Designing a minibinder against UPF0311 protein DTQ70_10570

The target is UPF0311 protein DTQ70_10570, from Bacteroidota.

Target sequence: MEFEFAFELRVEVADIQFMGDTHRGNRRMIPITGGTFEGPAIKGKIQAGGYDWQVIRTDGVAELDARYVLQTDDGALITIVNQGLRRGPAEVMKRLSEGKEVDPSEYYFRSIPVFETADPKYVWLSQSVFVATGIRKPDKVMIQVYKIN

Starting binder sequence: SNKALEKQASKYLKKLKDEGFDEELFRQIAVLIVVMSRQDPKKAEKYIKKLAKIVGIDEKEIKDAVEEIVKKDDSDSIKLMDEFVEKVAKKR

In silico complex, binder last:
Amino acid sequence: MEFEFAFELRVEVADIQFMGDTHRGNRRMIPITGGTFEGPAIKGKIQAGGYDWQVIRTDGVAELDARYVLQTDDGALITIVNQGLRRGPAEVMKRLSEGKEVDPSEYYFRSIPVFETADPKYVWLSQSVFVATGIRKPDKVMIQVYKIN
Amino acid sequence: SNKALEKQASKYLKKLKDEGFDEELFRQIAVLIVVMSRQDPKKAEKYIKKLAKIVGIDEKEIKDAVEEIVKKDDSDSIKLMDEFVEKVAKKR
């Protein structure tokens, strides 16, 4: 099983909206305000209006559920549902929550993005399994997407 | 992973060396180097050196452009990449 780099998402985000502790955990939502993506075979912009619907579990694991739309430079629309996990030592996660720069080797951030598009040029996104690694920054999320071959 | 990025970068660098300068291929390599630099800057320097030698431009020029693009990491990063690629293409 081999991994091939597909593209990087540079997801711009707004301030976290906190719903507090619910029966499912500590609920929050992160609005997605824009961004860009680029790889060897694809590039474009991230549409505003998406969100990441997160819950922080009682064991400290963040469950990620980001949903948004990509628009390629040639006009194709691609939906993405990116579900995954982010976890790390409590002191590291505290620095992330405070908006501090944190080395990505200090935490676990992995996801499984799923794509959908009607554009024949980009249907290859729906014909393979993809995995991603992420870097959480104060005002954006960098997501590096790999195709499993 | 870094191994996947290195394998792809090496493959594209060999193609650029063997076939001569191509603006699209140069951009593809630069994108891989930027992504690699976010994960492991020291490893990215190895591929910056290789790219500079193949295209015949100053290693510092590529390094400076990659660092600027890495710092921006937003909608400006595509514009910065466009400007860098255009600048290199004009020197060729």

All structures here are computer models, and the binding effects are predicted from them rather than measured.

Trial 1. How does changing binder Asp73 to Ser and Ile78 to Asn affect affinity for the target? Prediction: It probably raises it. In helix 5, Ile78 only rests against target Thr36. Asn78 keeps that contact and adds hydrogen bonds to target Arg10 and the backbone of Phe37 and Gly44, plausibly because an amide suits exposed strand backbone. In a binder loop, Ser73 still touches target Lys140 but gives up the aspartate's salt bridges to Lys137 and Lys140 and its contact with Met142. Neither change can be credited alone, and both enter the parent sequence, the best design so far, on which the next trial is built.

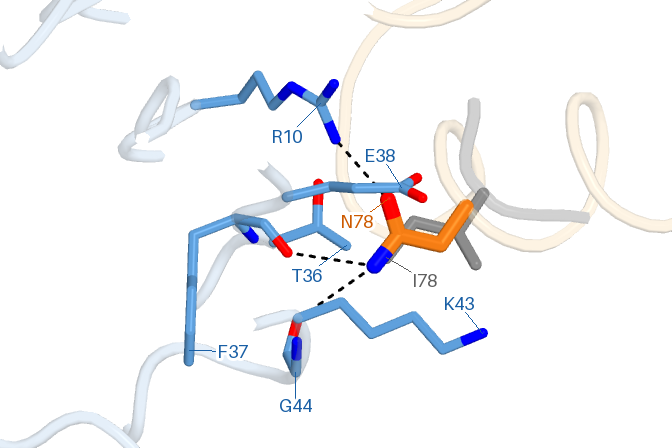
Binder Ile78 to Asn beside target Arg10, Thr36, Phe37 and Gly44, with the old side chain gray, the new one orange and target residues blue. Here and below, any dashes link polar atoms that lie close in one sampled model; the description keeps to bonds found in a majority of the models.

Trial 2. Does binder Glu24 to Asp weaken or strengthen the grip on the target? Prediction: It strengthens it. This helix 2 residue keeps its negative charge and becomes one carbon shorter. Neither version makes a lasting contact with the target, so the contacts do not explain the gain. Asp24 joins the parent sequence.

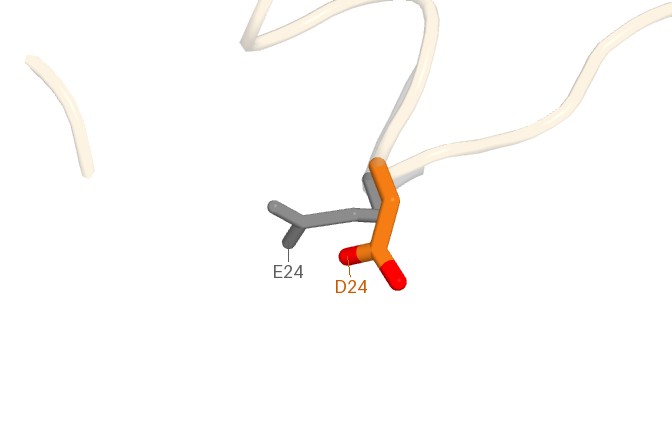
Binder Glu24 to Asp, with no target residue near enough to be drawn.

Trial 3. Is the effect of binder Gln39 to Phe on affinity positive, negative or null? Prediction: Positive. Gln39, in helix 2, hydrogen bonds to target Gln144 and Tyr146. The phenyl ring gives up those bonds and lies against target Pro104, Ile135 and Gln144. Nearby, binder Arg38 gains contact with target Ile135, while binder Val35 loses contact with target Gln144. Covering nonpolar proline and isoleucine side chains is chemically reasonable, but this comparison does not establish it as the cause of the gain. Phe39 is carried forward.

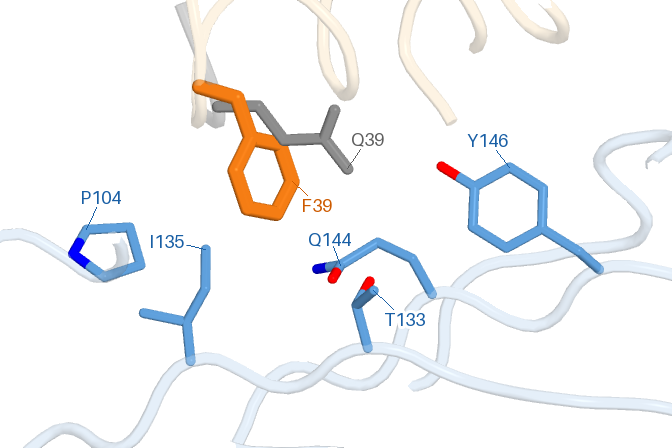
Binder Gln39 to Phe among target Pro104, Ile135, Gln144 and Tyr146.

Trial 4. Can you tell whether binder Met81 to Ser damages the interface? Prediction: Yes, binding likely suffers greatly. Met81, in helix 5, only grazes target Glu38, and serine has no stable target contact. Elsewhere, binder Asn78 loses its hydrogen bonds to target Arg10 and Phe37, and binder Ser75 loses its bond to target Glu12. Methionine may therefore act indirectly, holding this part of the binder in position. The parent sequence keeps Met81.

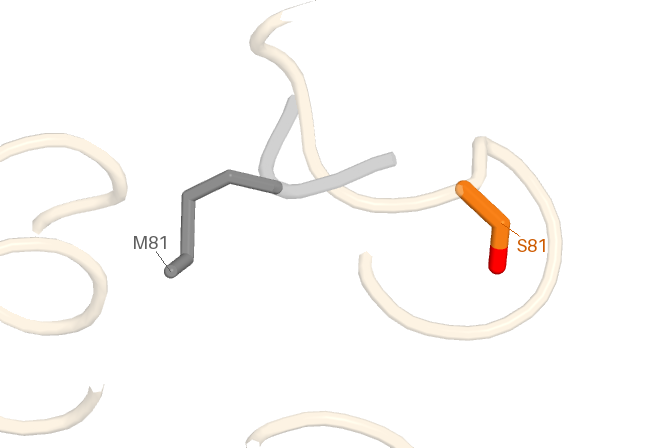
Binder Met81 to Ser, with the old binder superimposed on the new pose and no target residue close enough to show.

Trial 5. Is there any binding benefit from binder Arg38 to Ser? Prediction: None, it is a large liability. From helix 2, Arg38 forms a salt bridge with target Glu8 and lies against Ile135 and Met142. Serine keeps none of these contacts, and binder Phe39 also loses target Pro104. Removing a positive charge from beside target Arg10 apparently falls well short of making up for those losses. The change is dropped.

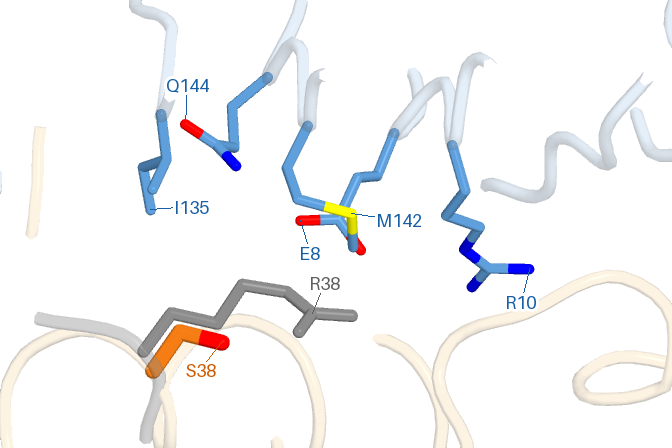
Binder Arg38 to Ser facing target Glu8, Arg10, Ile135 and Met142.

Trial 6. Evaluate binder Arg38 to Trp: better binder, worse binder or equivalent? Prediction: A much worse binder. Tryptophan still covers target Glu8, Ile135 and Met142 and also reaches Lys137, but a hydrogen bond replaces the salt bridge to Glu8. Binder Tyr12 and Arg27 lose their packing against target Pro40 and Lys43, respectively. The result suggests that bulk cannot substitute for arginine's charge and flexible reach. Arg38 stays.

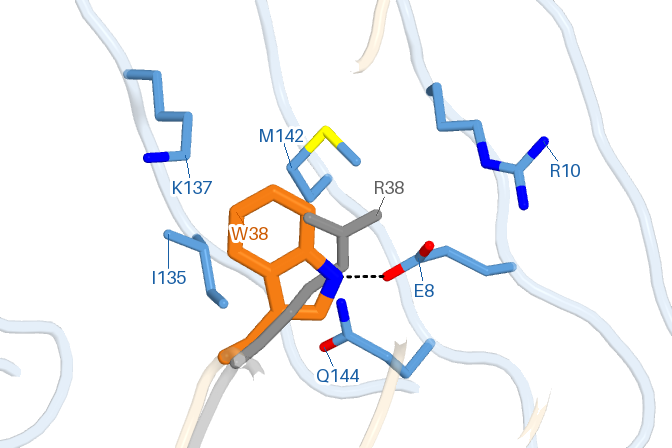
Binder Arg38 to Trp with target Glu8, Arg10, Ile135, Lys137 and Met142.

Trial 7. How does binder Met81 to His change affinity for the target? Prediction: It probably lowers it sharply. Histidine sits against target Glu38 more fully than methionine does. Binder Ser77 gains contact with target Arg10, and binder Asp82 forms a salt bridge with target Lys43, although binder Arg27 stops packing against that lysine. These contacts do not account for so large a loss. Since serine also fares badly here, the binder's own structure may need a flexible, nonpolar side chain at this position. Met81 is retained.

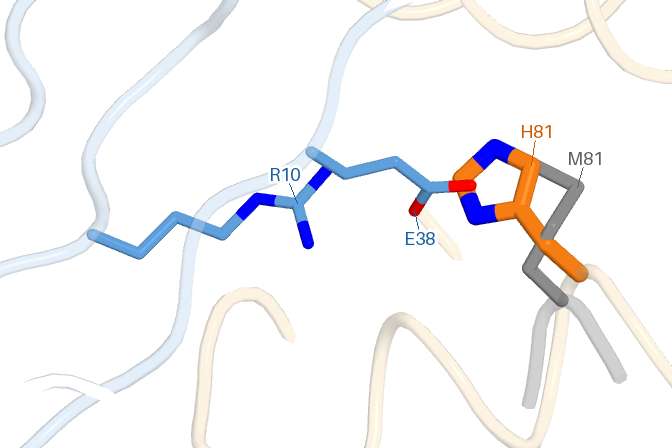
Binder Met81 to His near target Arg10 and Glu38.

Trial 8. Does binder Tyr12 to Val weaken or strengthen the grip on the target? Prediction: Neither, the grip is essentially unchanged. Tyr12, in helix 1, leans on Pro40 in a target loop. The shorter valine loses that contact, and binder Gln28 loses its hydrogen bond to the same proline's backbone. Meanwhile, binder Lys72 gains a backbone hydrogen bond to target Lys140, and binder Asp82 a salt bridge to target Lys43. Either the lost contacts matter little or the new ones offset them. The parent sequence keeps Tyr12.

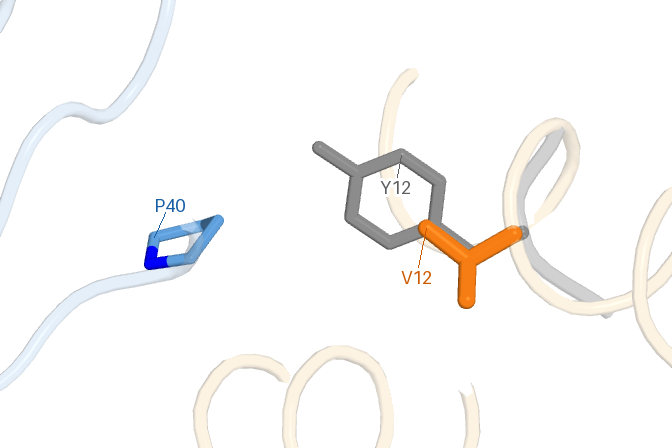
Binder Tyr12 to Val next to target Pro40.

Trial 9. Is the effect of binder Phe39 to Asn on affinity positive, negative or null? Prediction: About null. Asparagine gives up the ring's packing against target Pro104 and Ile135 but hydrogen bonds to target Gln144, which binder Val35 now touches again. A small polar residue thus seems to serve as well as an aromatic one, so nonpolar packing alone is an unlikely explanation for the advantage over glutamine in trial 3. Phe39 remains.

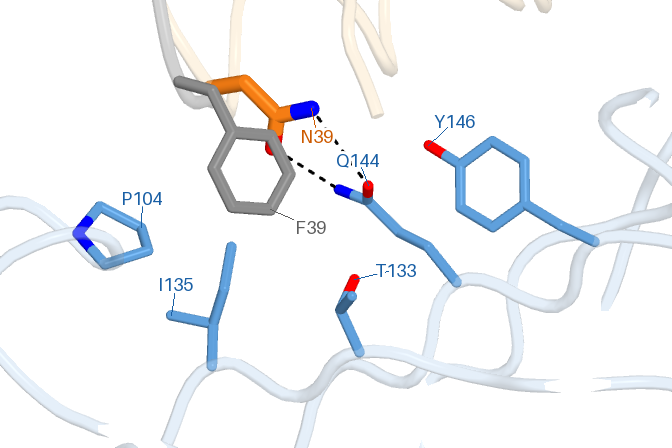
Binder Phe39 to Asn among target Pro104, Ile135, Gln144 and Tyr146.

Trial 10. Can you tell whether binder Ser75 to Glu damages the interface? Prediction: Yes, binding likely suffers. Ser75, in the loop before helix 5, makes a backbone hydrogen bond to target Glu12. Glutamate instead touches target Thr36 and Lys45 and forms a salt bridge with the lysine. One reading is that the added negative charge turns this residue away from Glu12, at a cost the new ion pair does not repay. The change is not kept.

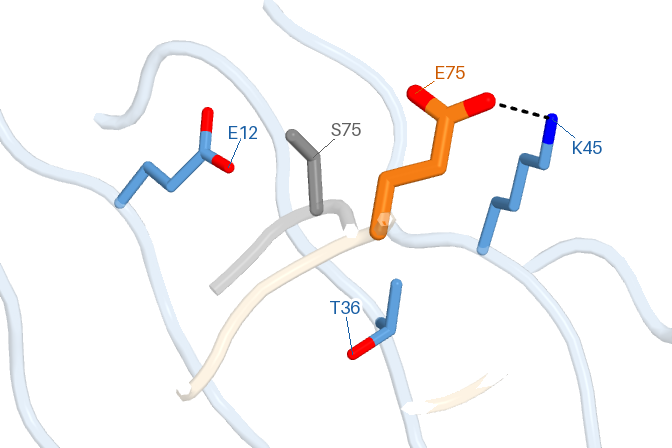
Binder Ser75 to Glu with target Glu12, Thr36 and Lys45.

Trial 11. Is there any binding benefit from binder Phe39 to Tyr? Prediction: No clear benefit, no clear harm. Tyrosine preserves the ring contacts with target Pro104, Ile135 and Gln144 and adds hydrogen bonds to Thr133 and Gln144. Binder Val31 and Val35 also pick up contacts with target Phe5 and Gln144, respectively. The new hydrogen bonds may only replace those that the same groups would otherwise make with water. The parent sequence still carries Phe39.

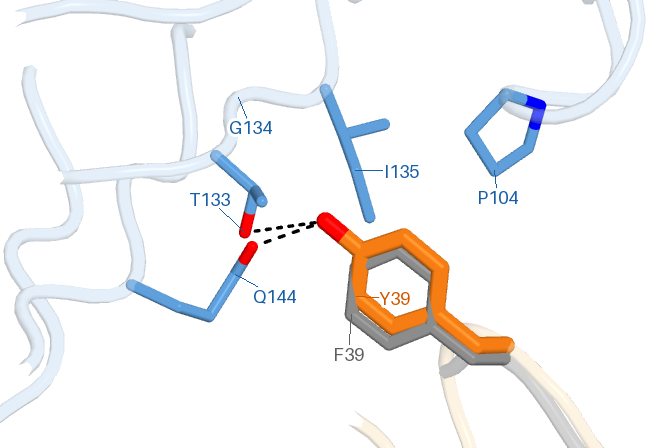
Binder Phe39 to Tyr beside target Pro104, Thr133, Ile135 and Gln144.

Trial 12. Evaluate binder Arg27 to Gln: better binder, worse binder or equivalent? Prediction: A worse binder. Arg27, in helix 2, forms a salt bridge with target Glu38 and lies along target Lys43 despite their like charges. Glutamine offers only a hydrogen bond to Glu38. Binder Asn78 and Met81 gain packing against that glutamate, but the negative binder Asp82 also comes close to it. A positive partner for target Glu38 appears to be worth the repulsion from Lys43. Arg27 is retained.

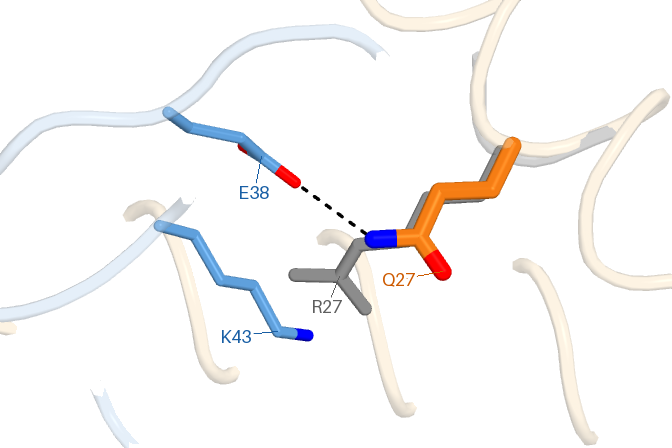
Binder Arg27 to Gln opposite target Glu38 and Lys43.

Trial 13. How does changing binder Ala4 to Leu and Leu5 to Phe affect affinity for the target? Prediction: It probably lowers it a great deal. Both positions lie in helix 1. Ala4 touches target Phe3 and Tyr146, and leucine extends this to target Glu4 and Phe5. Binder Leu5 touches target Phe5, and its replacement also reaches target Tyr146. Further along the helix, binder Tyr12 loses target Pro40. The extra bulk may keep the helix from seating properly, though the effects of the two changes cannot be separated. Neither is kept.

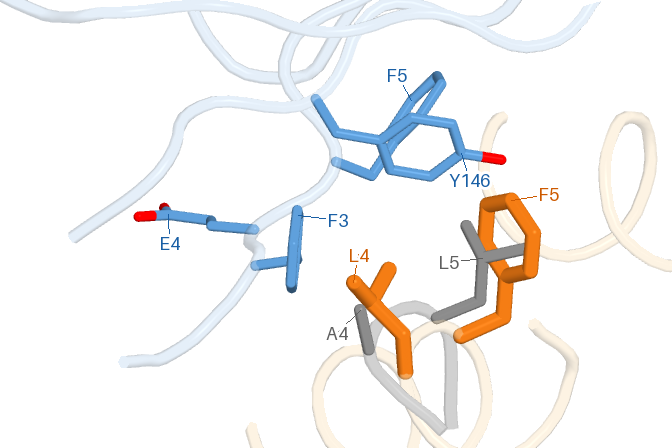
Binder Ala4 to Leu and Leu5 to Phe against target Phe3, Glu4, Phe5 and Tyr146.

Trial 14. Do binder Arg38 to Tyr and Asn78 to Met together weaken or strengthen the grip on the target? Prediction: They weaken it greatly. Tyr38 hydrogen bonds to target Glu8 and Arg10 and covers Ile135, Met142 and Gln144, but the salt bridge is gone. Met78 merely brushes the target and loses asparagine's hydrogen bonds to target Arg10, Phe37 and Gly44. Among other shifts, binder Ser75 loses its bond to target Glu12, while binder Ser77 gains one to target Arg10. The result fits the earlier losses at position 38, but either change could contribute. Both are discarded.

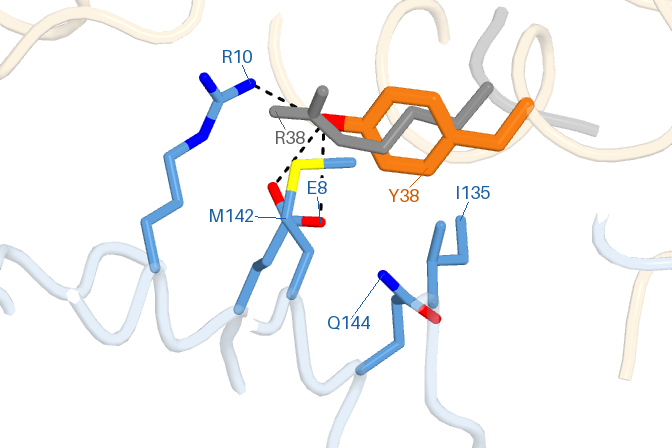
Binder Arg38 to Tyr with target Glu8, Arg10, Ile135, Met142 and Gln144.

Trial 15. Is the effect of binder Asp74 to Trp on affinity positive, negative or null? Prediction: Negative. This loop position keeps its backbone hydrogen bond to target Thr36, and the indole adds contacts with target Arg10, Glu12, Lys140 and Met142. That surface is mostly charged, so a large ring may screen it from water without offering a countercharge. Losing aspartate could also alter the loop's preferred shape. Asp74 stays.

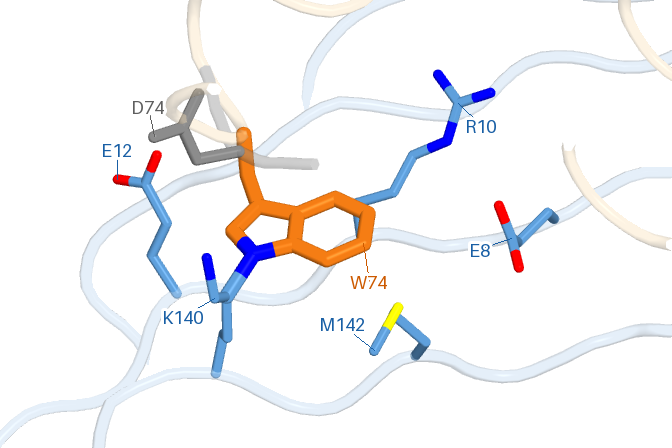
Binder Asp74 to Trp near target Arg10, Glu12, Lys140 and Met142.

Trial 16. Can you tell whether binder Gln28 to Lys damages the interface? Prediction: No, it likely benefits binding. Gln28, in helix 2, rests on target Pro40 and hydrogen bonds to its backbone. Lysine keeps only the packing, so direct contacts do not explain the improvement. Longer-range attraction to the target's acidic residues is one possibility. Lys28 enters the parent sequence.

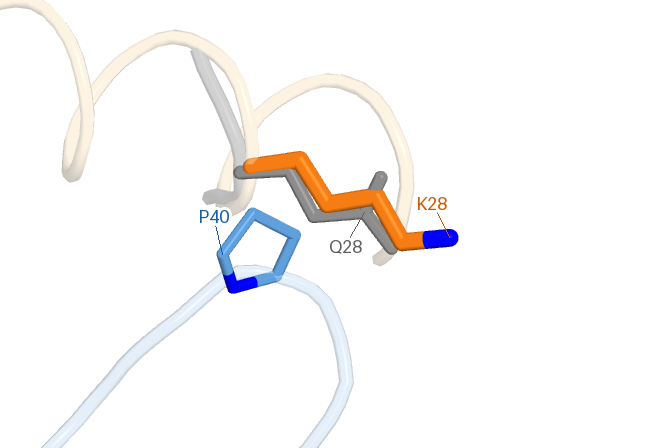
Binder Gln28 to Lys next to target Pro40.

Trial 17. Is there any binding benefit from binder Asn78 to Tyr? Prediction: None, it is a liability. Tyrosine lies against target Thr36, Lys43 and Gly44 and hydrogen bonds to the target's Asp73. It forfeits asparagine's bonds to target Arg10 and the backbone of Phe37 and Gly44. A compact amide, with donor and acceptor close together, probably fits these groups better than a hydroxyl at the far end of a ring. Asn78 is retained.

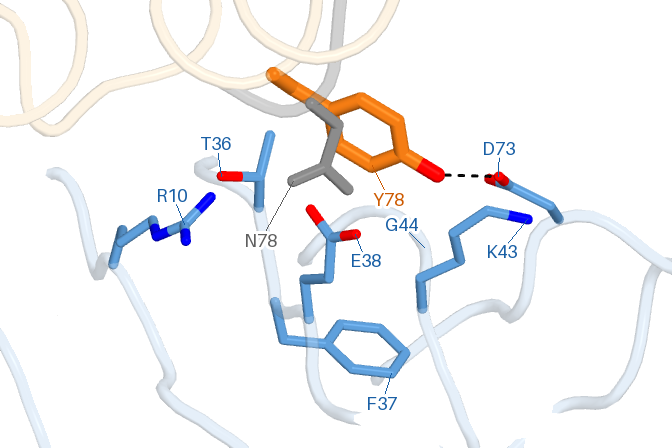
Binder Asn78 to Tyr among target Arg10, Thr36, Phe37, Lys43, Gly44 and Asp73.

The best design overall comes from trial 16 and combines Glu24 to Asp, Gln28 to Lys, Gln39 to Phe, Asp73 to Ser and Ile78 to Asn. It is predicted to bind far better than the starting design, and its interface is modelled with confidence.

Final binder sequence: SNKALEKQASKYLKKLKDEGFDEDLFRKIAVLIVVMSRFDPKKAEKYIKKLAKIVGIDEKEIKDAVEEIVKKSDSDSNKLMDEFVEKVAKKR

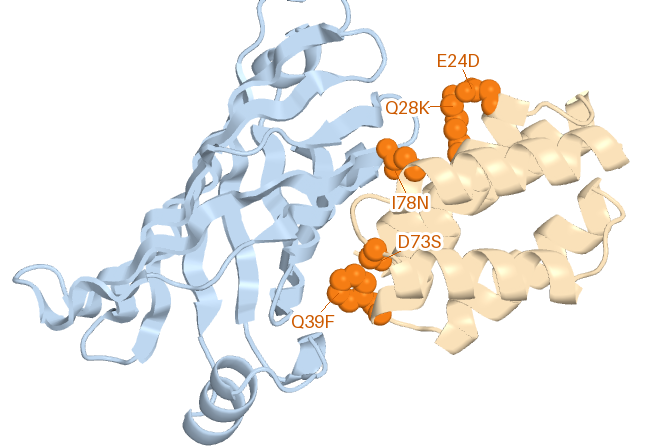
The whole final complex, with the target pale blue, the binder pale orange and side chains that differ from the start as orange spheres.

On this largely strand-built target surface, the predictions favor well-placed charges and hydrogen bonds. They favor arginine at binder positions 38 and 27, paired with target Glu8 and Glu38, respectively. At binder position 78 they prefer asparagine, which bonds to target Arg10 and the backbone of Phe37 and Gly44. The small polar binder residues Ser73, Asp74 and Ser75 add backbone hydrogen bonds to target Lys140, Thr36 and Glu12.

In the modelled nonpolar contacts, binder Ala4 and Leu5 meet the patch formed by target Phe3, Phe5 and Tyr146, and they fare better than a bulkier pair. Binder Gln8, Leu32 and Val35 also touch target Phe5 but are untested. Binder position 39 accepts Phe, Tyr or Asn about equally, with Gln less favored, and position 12 tolerates Val. The predictions also favor binder Met81, Asp24 and Lys28, for reasons their target contacts do not reveal.

The predictions argue against replacing either arginine with a neutral residue, putting a polar residue at binder position 81, or enlarging the side chains at 74, 75 and 78, or at 4 and 5 together. Several of these changes add contacts yet lower predicted affinity, so touching more of this target is not enough to improve a design.